# Nanobody substitutions against a nitrile hydratase beta subunit domain

The surface this nanobody covers combines aromatic loop residues, short helical stretches and a largely hydrophobic strand beside an acidic loop. It belongs to a nitrile hydratase beta subunit domain-containing protein from Pseudomonadota. All structures and binding outcomes here are computational estimates, and none has been measured.

Target sequence: MTAFAPGDNVLVRDDWPETGGAVHIRTPHYVRGMQGEIRAYLGRFPNPEDLAFARPAPELELYHVAFPLQAIWPEGRGDDEILIEIYETWLARP

Starting nanobody: QVQLVESGGGLVQAGGSLRLSCAVSGRGFIVVEMGWFRQAPGKEREFVATIIWGTGRELYADSVKGRFTISRDTAKNMVFLQMNSLKIEDTALYYCAVLVLTRRGSGYYPDEEAYWGQGTQVTVSS

Structure prediction before any mutation:
């Protein structure tokens, strides 16, 4: 049973561990704090935050999440979307 | 296709200032974020500062807050780093990085990796 399903609204954590030291975070800065929509479940993969430092890396669910392009780039067309892979630990229900 | 050119590095005494510049050229992509990283010999590359292109939100490593300022010129696709109150430990090769989106079919997707410049050396002497 997956944490999220296609069509679910999700909120990207508004958290910035990079400012405090060496970390490896794959979640793009420009979508943090935004609401998006789950489009697809992509599978389970070792947590890259742990792999980058050779730690035991639990597998996490990975999702394609859609965001309106205009949320990032106001000159975009109103129906254009951005598709981003985001791990479950960076996603919450709104 | 995405190309980055840094400039502005040099030798400066502690307490001094430098301004780095980086220009992005190329076609077929949308810039969403530009930033600066640095790497001293024998150390891992570390984050310095970044600016989110659409909103102008600035983020800084704790080690540079209050001393460094990132800024952008969206018309020229340039990012700048004003470095004040420089310390010996700021000595490093400074890299500009850009994150882009590319259209694929009906959607925009981030390229999997950032694009990086060749770096510009900053050396702070006592």
């Amino acid at each position: 049973m997956t944490a999220f399903a296609p069509g679910d609204n999700v909120l990207v954590r508004d958290d910035w561990p990079e400012t405090g030291g060496a970390v490896h975070i794959r979640t793009p800065h420009y979508v943090r704090g935004m609401q998006g929509e789950i489009r697809a479940y992509l599978g389970r993969f070792p947590n890259p935050e742990d792999l980058a430092f050779a730690r035991p890396a639990p597998e996490l669910e990975l999702y394609h999440v859609a965001f309106p392009l205009q949320a990032i780039w106001p000159e975009g067309r109103g129906d254009d979307e951005i598709l981003i892979e985001i791990y479950e630990t960076w996603l919450a229900r709104p | 296709q995405v190309q980055l050119v840094e400039s502005g590095g040099g030798l400066v005494q502690a307490g001094g200032s430098l301004r780095l510049s980086c220009a992005v050229s190329g076609r077929g992509f949308i810039v969403v974020e530009m930033g600066w990283f640095r790497q001293a010999p024998g150390k891992e590359r570390e984050f310095v500062a970044t600016i989110i292109w659409g909103t102008g939100r600035e983020l800084y490593a704790d080690s540079v807050k209050g001393r460094f300022t990132i800024s952008r010129d969206t018309a020229k696709n340039m990012v700048f780093l004003q470095m004040n109150s420089l310390k010996i430990e700021d000595t490093a090769l400074y890299y500009c990085a850009v994150l882009v989106l590319t259209r694929r079919g009906s959607g925009y997707y981030p390229d999997e990796e950032a694009y990086w410049g060749q770096g510009t050396q900053v050396t702070v002497s006592s």

Residues are numbered sequentially along each chain, not by an antibody scheme. Each variant is built on and compared with the parent, the best design so far.

## Tyrosine 108 to tryptophan

Changing tyrosine 108 to tryptophan in CDR3 is predicted to boost binding. Both residues lie against target Leu69 and Asp80 and form backbone hydrogen bonds with the strand at Glu81 and Leu83. Tryptophan adds a hydrogen bond to Asp80, and its broad indole probably suits this partly hydrophobic, partly acidic spot. Binder Ile52 also gains contact with target Trp16. This variant becomes the parent.

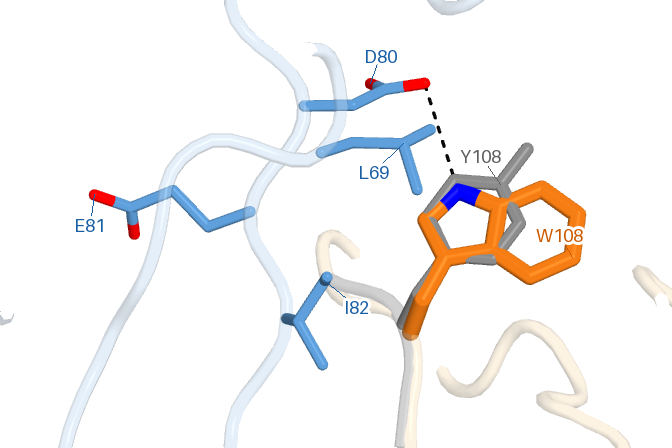
Tyrosine 108 to tryptophan near target Leu69, Asp80, Glu81 and Ile82, with the old side chain gray, the new one orange and target residues blue. Throughout, dashed lines are the polar contacts of just the one model drawn; a bond that most other predictions lack is treated as absent in the text.

## Isoleucine 30 to histidine, tryptophan 108 to lysine

The variant pairing isoleucine 30 to histidine with tryptophan 108 to lysine ranks lower. In CDR1, histidine keeps target Trp73 and gives up Leu69, while hydrogen bonding to the Ile72 backbone. Lys108 holds none of tryptophan's contacts, despite a charge that might suit Asp80, and the pose shifts. Losing the ring is a plausible cause, though the substitutions are not separated.

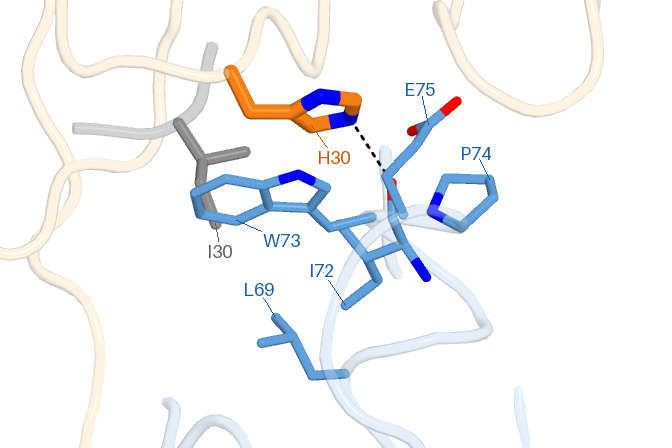
Isoleucine 30 to histidine beside target Leu69, Ile72 and Trp73.

## Arginine 57 to serine, leucine 59 to valine

Predicted binding is weaker with arginine 57 to serine and leucine 59 to valine, both in CDR2. Arginine forms a salt bridge with target Asp14 and rests on Trp16, whereas the short serine engages neither. Val59 still touches Trp16, but binder Ile52 no longer does. Thinner coverage of that ring may explain the decline.

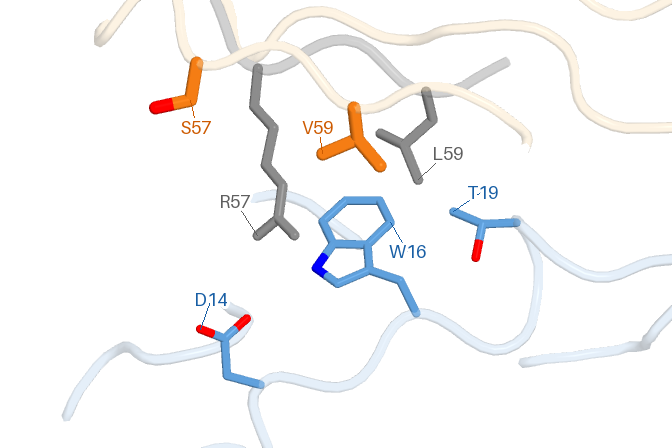
Arginine 57 to serine and leucine 59 to valine near target Asp14, Trp16 and Thr19.

## Tryptophan 108 to asparagine

On its own, tryptophan 108 to asparagine scores below the parent. Asparagine touches target Leu83 and retains the backbone bond there, but loses Leu69, Asp80 and Glu81 as the pose shifts. A large ring seems to help hold CDR3 along the strand, even though the pairing itself uses backbone atoms.

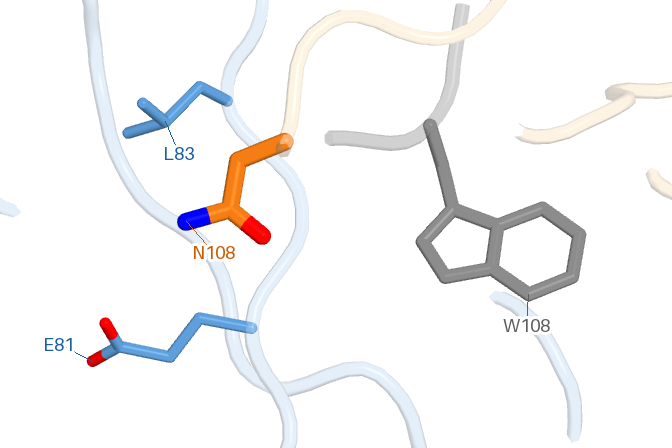
Tryptophan 108 to asparagine near target Glu81 and Leu83, with the old binder laid onto the new pose.

## Leucine 101 to methionine, arginine 103 to glutamine

Together in CDR3, leucine 101 to methionine and arginine 103 to glutamine are predicted to diminish binding. Methionine preserves leucine's contacts with target Tyr30 and Ile82 and adds Ile72. Glutamine removes a positive charge near target Arg77, but only grazes Asp80, arginine's salt bridge partner. Binder Ile30 also leaves target Leu69, and binder Ile52 leaves Trp16. Either substitution could be responsible.

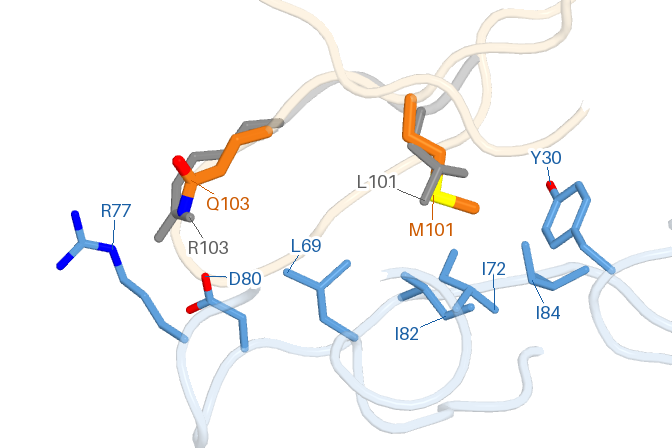
Leucine 101 to methionine and arginine 103 to glutamine among target Tyr30, Ile72, Arg77, Asp80 and Ile82.

## Arginine 57 to tryptophan

Substituting arginine 57 to tryptophan ranks lower. Target Asp14 and Trp16 both lose their contact with this position, and the indole finds no stable replacement. A rigid ring apparently cannot follow arginine's flexible path across Trp16.

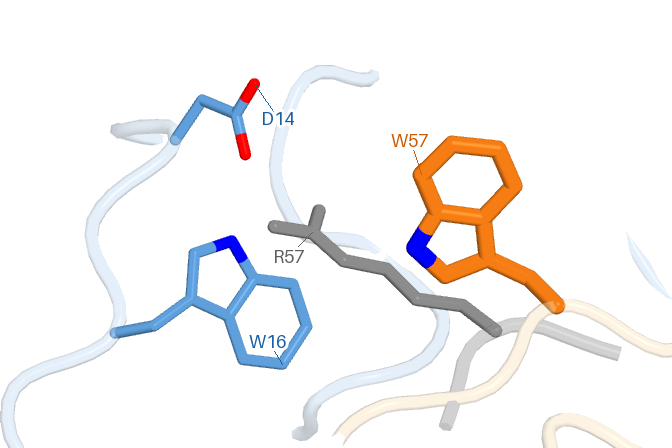
Arginine 57 to tryptophan near target Asp14 and Trp16.

## Valine 32 to tyrosine

With valine 32 to tyrosine in CDR1, predicted binding is far weaker. Valine sits against target Tyr30, while the variant cannot be placed reliably on the target. The likeliest reading is that this spot has too little room for an aromatic ring.

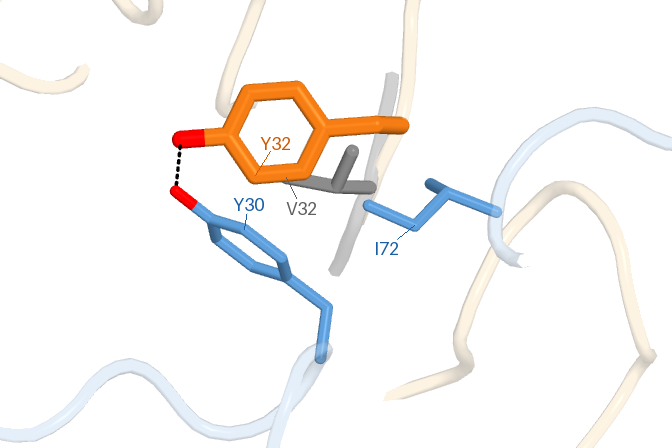
Valine 32 to tyrosine beside target Tyr30 and Ile72.

## Arginine 57 to methionine, tryptophan 108 to lysine

Combining arginine 57 to methionine with tryptophan 108 to lysine scores far below the parent. Methionine stays on target Trp16 but cannot form the Asp14 salt bridge, and Lys108 again lacks a lasting partner. Binder Glu112 gains a hydrogen bond to target Tyr30, evidently too little to offset losses in both CDR2 and CDR3.

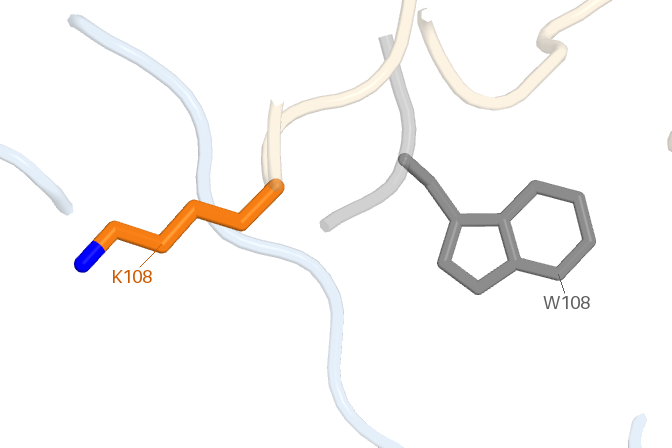
Tryptophan 108 to lysine, with the old binder laid onto the new pose and no target residue close enough to draw.

## Leucine 59 to glycine, arginine 103 to tyrosine

Leucine 59 to glycine with arginine 103 to tyrosine ranks about level with the parent, which is retained. Glycine scarcely reaches target Trp16, and tyrosine gives up both the Asp80 salt bridge and the proximity to Arg77. Binder Trp108 also loses its side-chain bond to Asp80. New contacts may compensate, including binder Thr50 on target Trp16 and binder Phe47 and Asp62 on target Thr19.

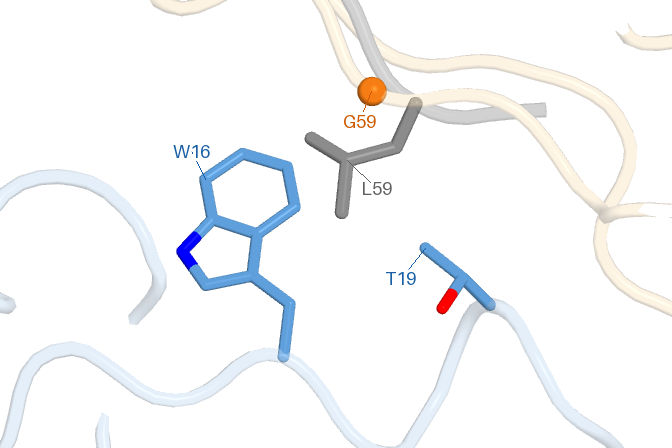
Leucine 59 to glycine near target Trp16 and Thr19.

## Isoleucine 30 to tyrosine

Predicted binding weakens on changing isoleucine 30 to tyrosine. The new ring touches target Leu69 and Trp73 just as isoleucine does, and binder Trp53 gains contact with Trp73. These contacts do not explain the decline.

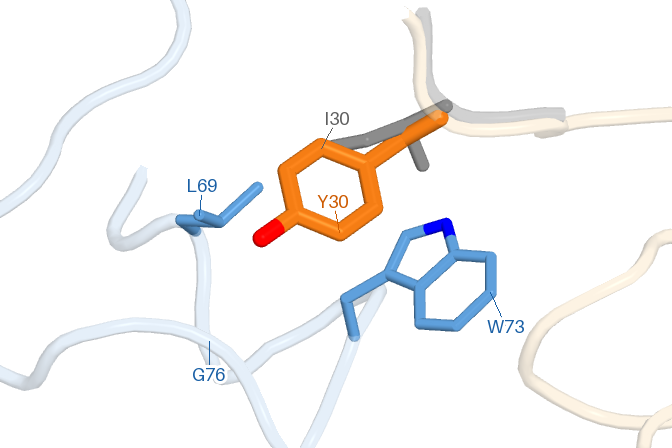
Isoleucine 30 to tyrosine near target Leu69, Trp73 and Gly76.

## Tyrosine 109 to histidine

In CDR3, tyrosine 109 to histidine scores below the parent. Tyrosine leans on target Leu83, while histidine makes no persistent contact. The smaller, more polar ring is probably a poorer cover for that leucine.

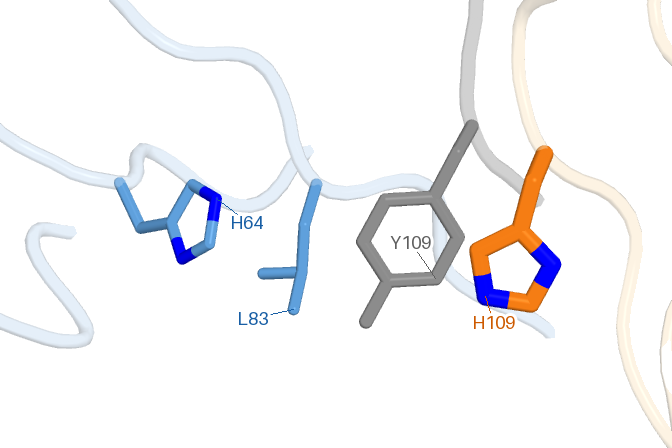
Tyrosine 109 to histidine near target His64 and Leu83.

## Arginine 57 to lysine

Arginine 57 to lysine leaves predicted binding essentially unchanged, and the parent stays. Lysine keeps the contact with target Trp16 without the Asp14 salt bridge. This suggests that a long, flexible, positive side chain suffices and that the specific bridge is dispensable.

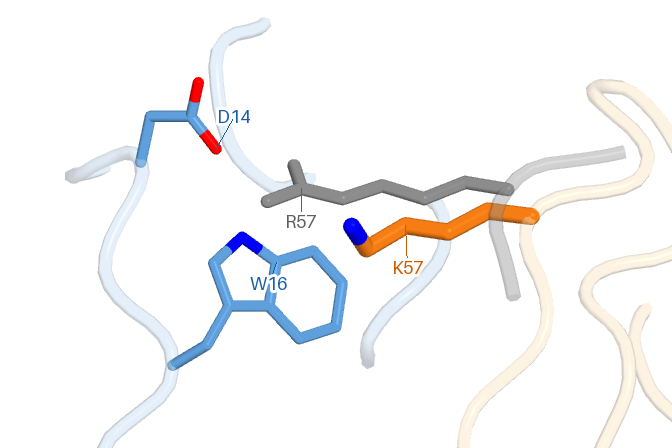
Arginine 57 to lysine beside target Asp14 and Trp16.

## Isoleucine 52 to lysine, tyrosine 109 to serine

The pair isoleucine 52 to lysine and tyrosine 109 to serine ranks far lower. In the parent, Ile52 of CDR2 nestles against target Trp16, His29 and Tyr30, and Tyr109 covers target Leu83. The variant yields no trustworthy arrangement, so neither new residue's contacts can be read.

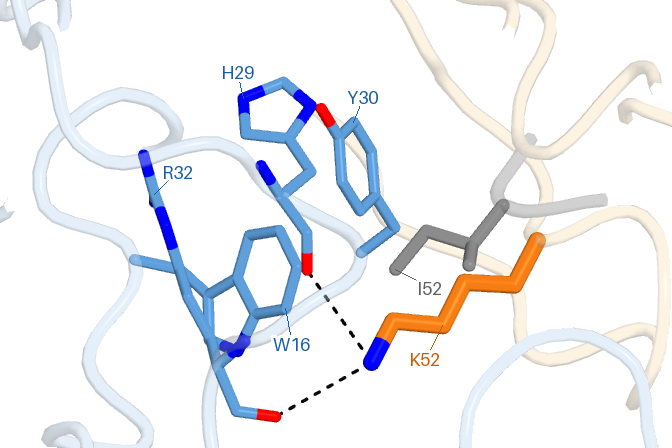
Isoleucine 52 to lysine near target Trp16, His29, Tyr30 and Arg32.

## Isoleucine 52 to lysine

Alone, isoleucine 52 to lysine is predicted to diminish binding sharply, again with no dependable pose. It is therefore sufficient for a drop like the preceding one. Placing a long, charged chain among the rings of target Trp16, His29 and Tyr30, near Arg32, probably costs both packing and solvation.

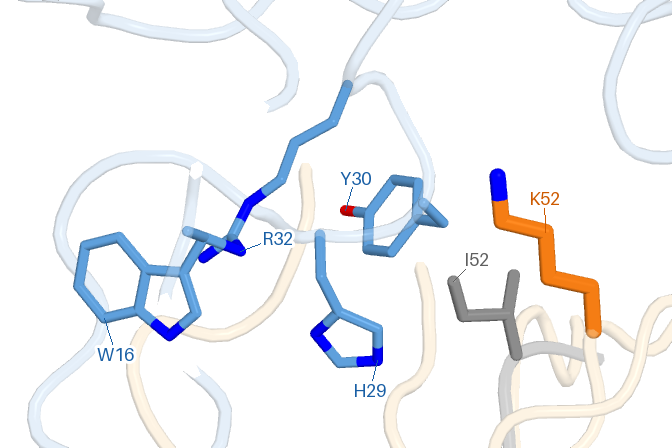
Isoleucine 52 to lysine as a single substitution, with target Trp16, His29, Tyr30 and Arg32.

## Glycine 54 to asparagine

Glycine 54 to asparagine in CDR2 ranks higher and becomes the parent. Glycine only brushes target Ile72, whereas asparagine settles against it, plausibly filling unused space. The gain comes although binder Arg57 loses its salt bridge to target Asp14, further evidence that the bridge is optional.

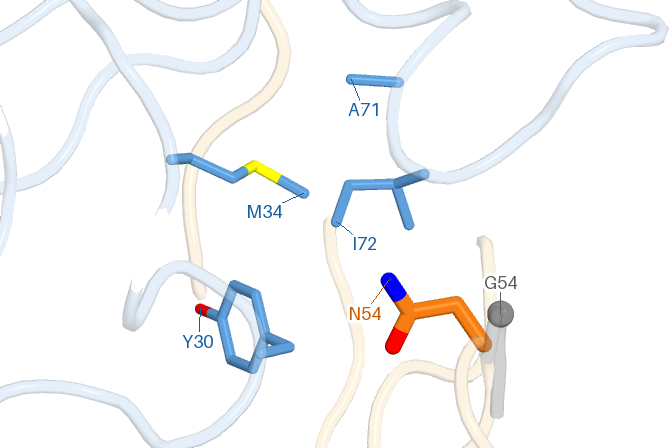
Glycine 54 to asparagine near target Tyr30, Met34, Ala71 and Ile72.

## Isoleucine 52 to valine, glycine 107 to threonine

Predicted binding is stronger with isoleucine 52 to valine and glycine 107 to threonine, and both are carried forward. Valine lets go of target Trp16 but keeps His29 and Tyr30. In CDR3, threonine rests on target Leu83, which glycine hardly reaches. Binder Asn54 now hydrogen bonds to the target Tyr30 backbone, and binder Trp108 adds target Trp73. The interface appears to seat more closely, though neither substitution can be credited alone.

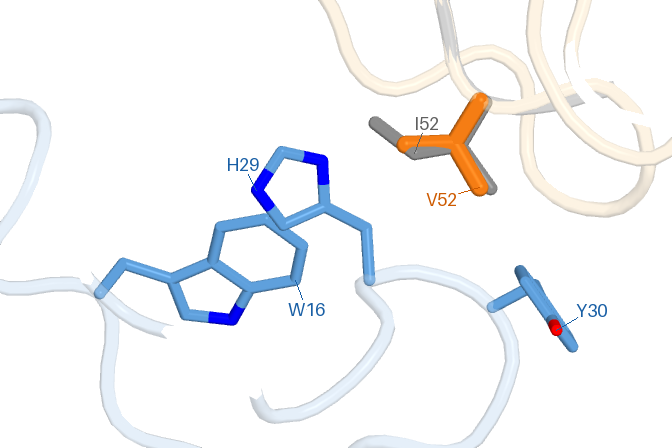
Isoleucine 52 to valine beside target Trp16, His29 and Tyr30.

## Leucine 101 to isoleucine

Changing leucine 101 to isoleucine scores far below the parent. The residue keeps target Ile82 but trades Tyr30 for Trp73. Binder Val52 and Asn54 also lose their links to target Tyr30, and binder Glu33 its packing against His29. Branching closer to the backbone may displace this whole cluster, despite unchanged size and similar hydrophobicity.

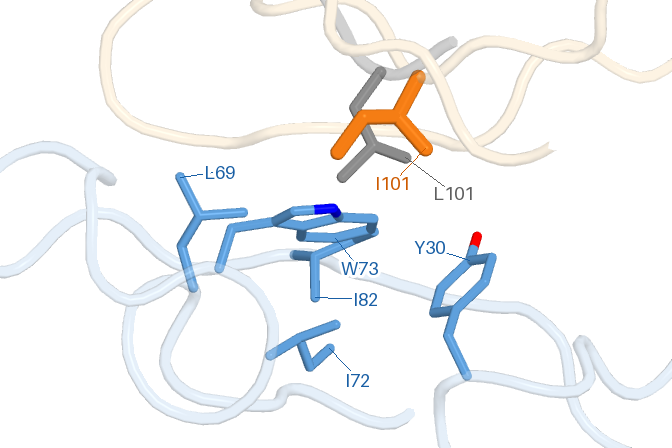
Leucine 101 to isoleucine among target Tyr30, Leu69, Ile72, Trp73 and Ile82.

## Asparagine 54 to arginine, tryptophan 108 to tyrosine

Asparagine 54 to arginine with tryptophan 108 to tyrosine gives much weaker predicted binding. Arginine moves to target Trp73, abandoning Ile72 and the Tyr30 backbone bond. Tyrosine preserves the strand pairing but loses Trp73 and the Asp80 hydrogen bond. Binder Glu33 also releases target His29, and binder Val52 releases Tyr30. Tyrosine has already ranked below tryptophan here, and arginine may add to the cost by unsettling that loop.

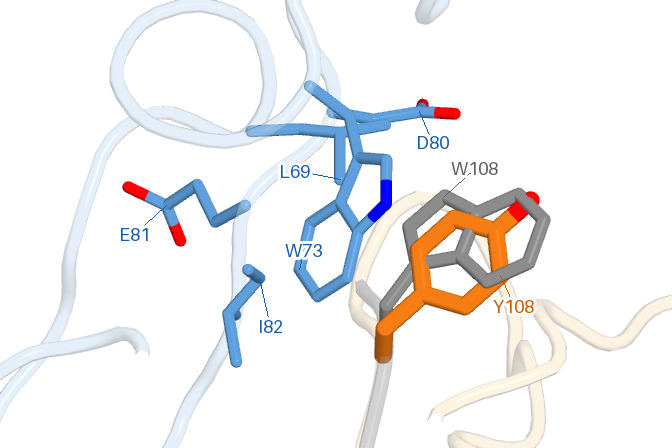
Tryptophan 108 to tyrosine near target Leu69, Trp73, Asp80, Glu81 and Ile82.

## The resulting design and the target's preferences

The best design carries isoleucine 52 to valine, glycine 54 to asparagine, glycine 107 to threonine and tyrosine 108 to tryptophan. It ranks far above the starting nanobody, with a confidently predicted interface.

Final nanobody: QVQLVESGGGLVQAGGSLRLSCAVSGRGFIVVEMGWFRQAPGKEREFVATIVWNTGRELYADSVKGRFTISRDTAKNMVFLQMNSLKIEDTALYYCAVLVLTRRGSTWYPDEEAYWGQGTQVTVSS

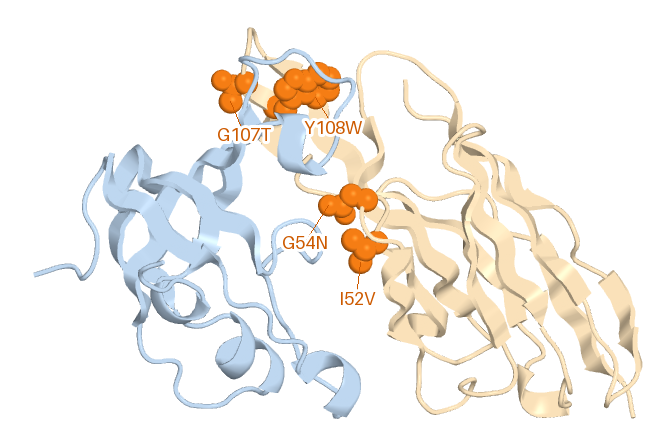
The whole final complex, with the target pale blue, the binder pale orange and side chains that differ from the start as orange spheres.

The predictions favor a binder that holds two regions. Around target His29 and Tyr30, they favor compact aliphatic residues at binder positions 32 and 52 and leucine at 101. Binder Glu33 hydrogen bonds to His29, and the modest polar side chain of Asn54 meets Ile72 and the Tyr30 backbone.

Along the target strand from Glu81 to Ile84, they favor backbone pairing by CDR3, with tryptophan at binder position 108 spanning Leu69, Trp73, Asp80 and Ile82. Binder Thr107 and Tyr109 cover Leu83, and Pro110 covers Ile84. At the edges, isoleucine at binder position 30 suits target Trp73, and arginine or lysine at 57 suits Trp16. Positions 59 and 103 look more tolerant, and the final design keeps neither starting salt bridge.

The predictions disfavor tyrosine at binder positions 30 and 32, lysine at 52, tryptophan at 57, isoleucine at 101, histidine at 109 and the smaller residues tried at 108. Overall, they favor close shape matching and backbone hydrogen bonds over added charge.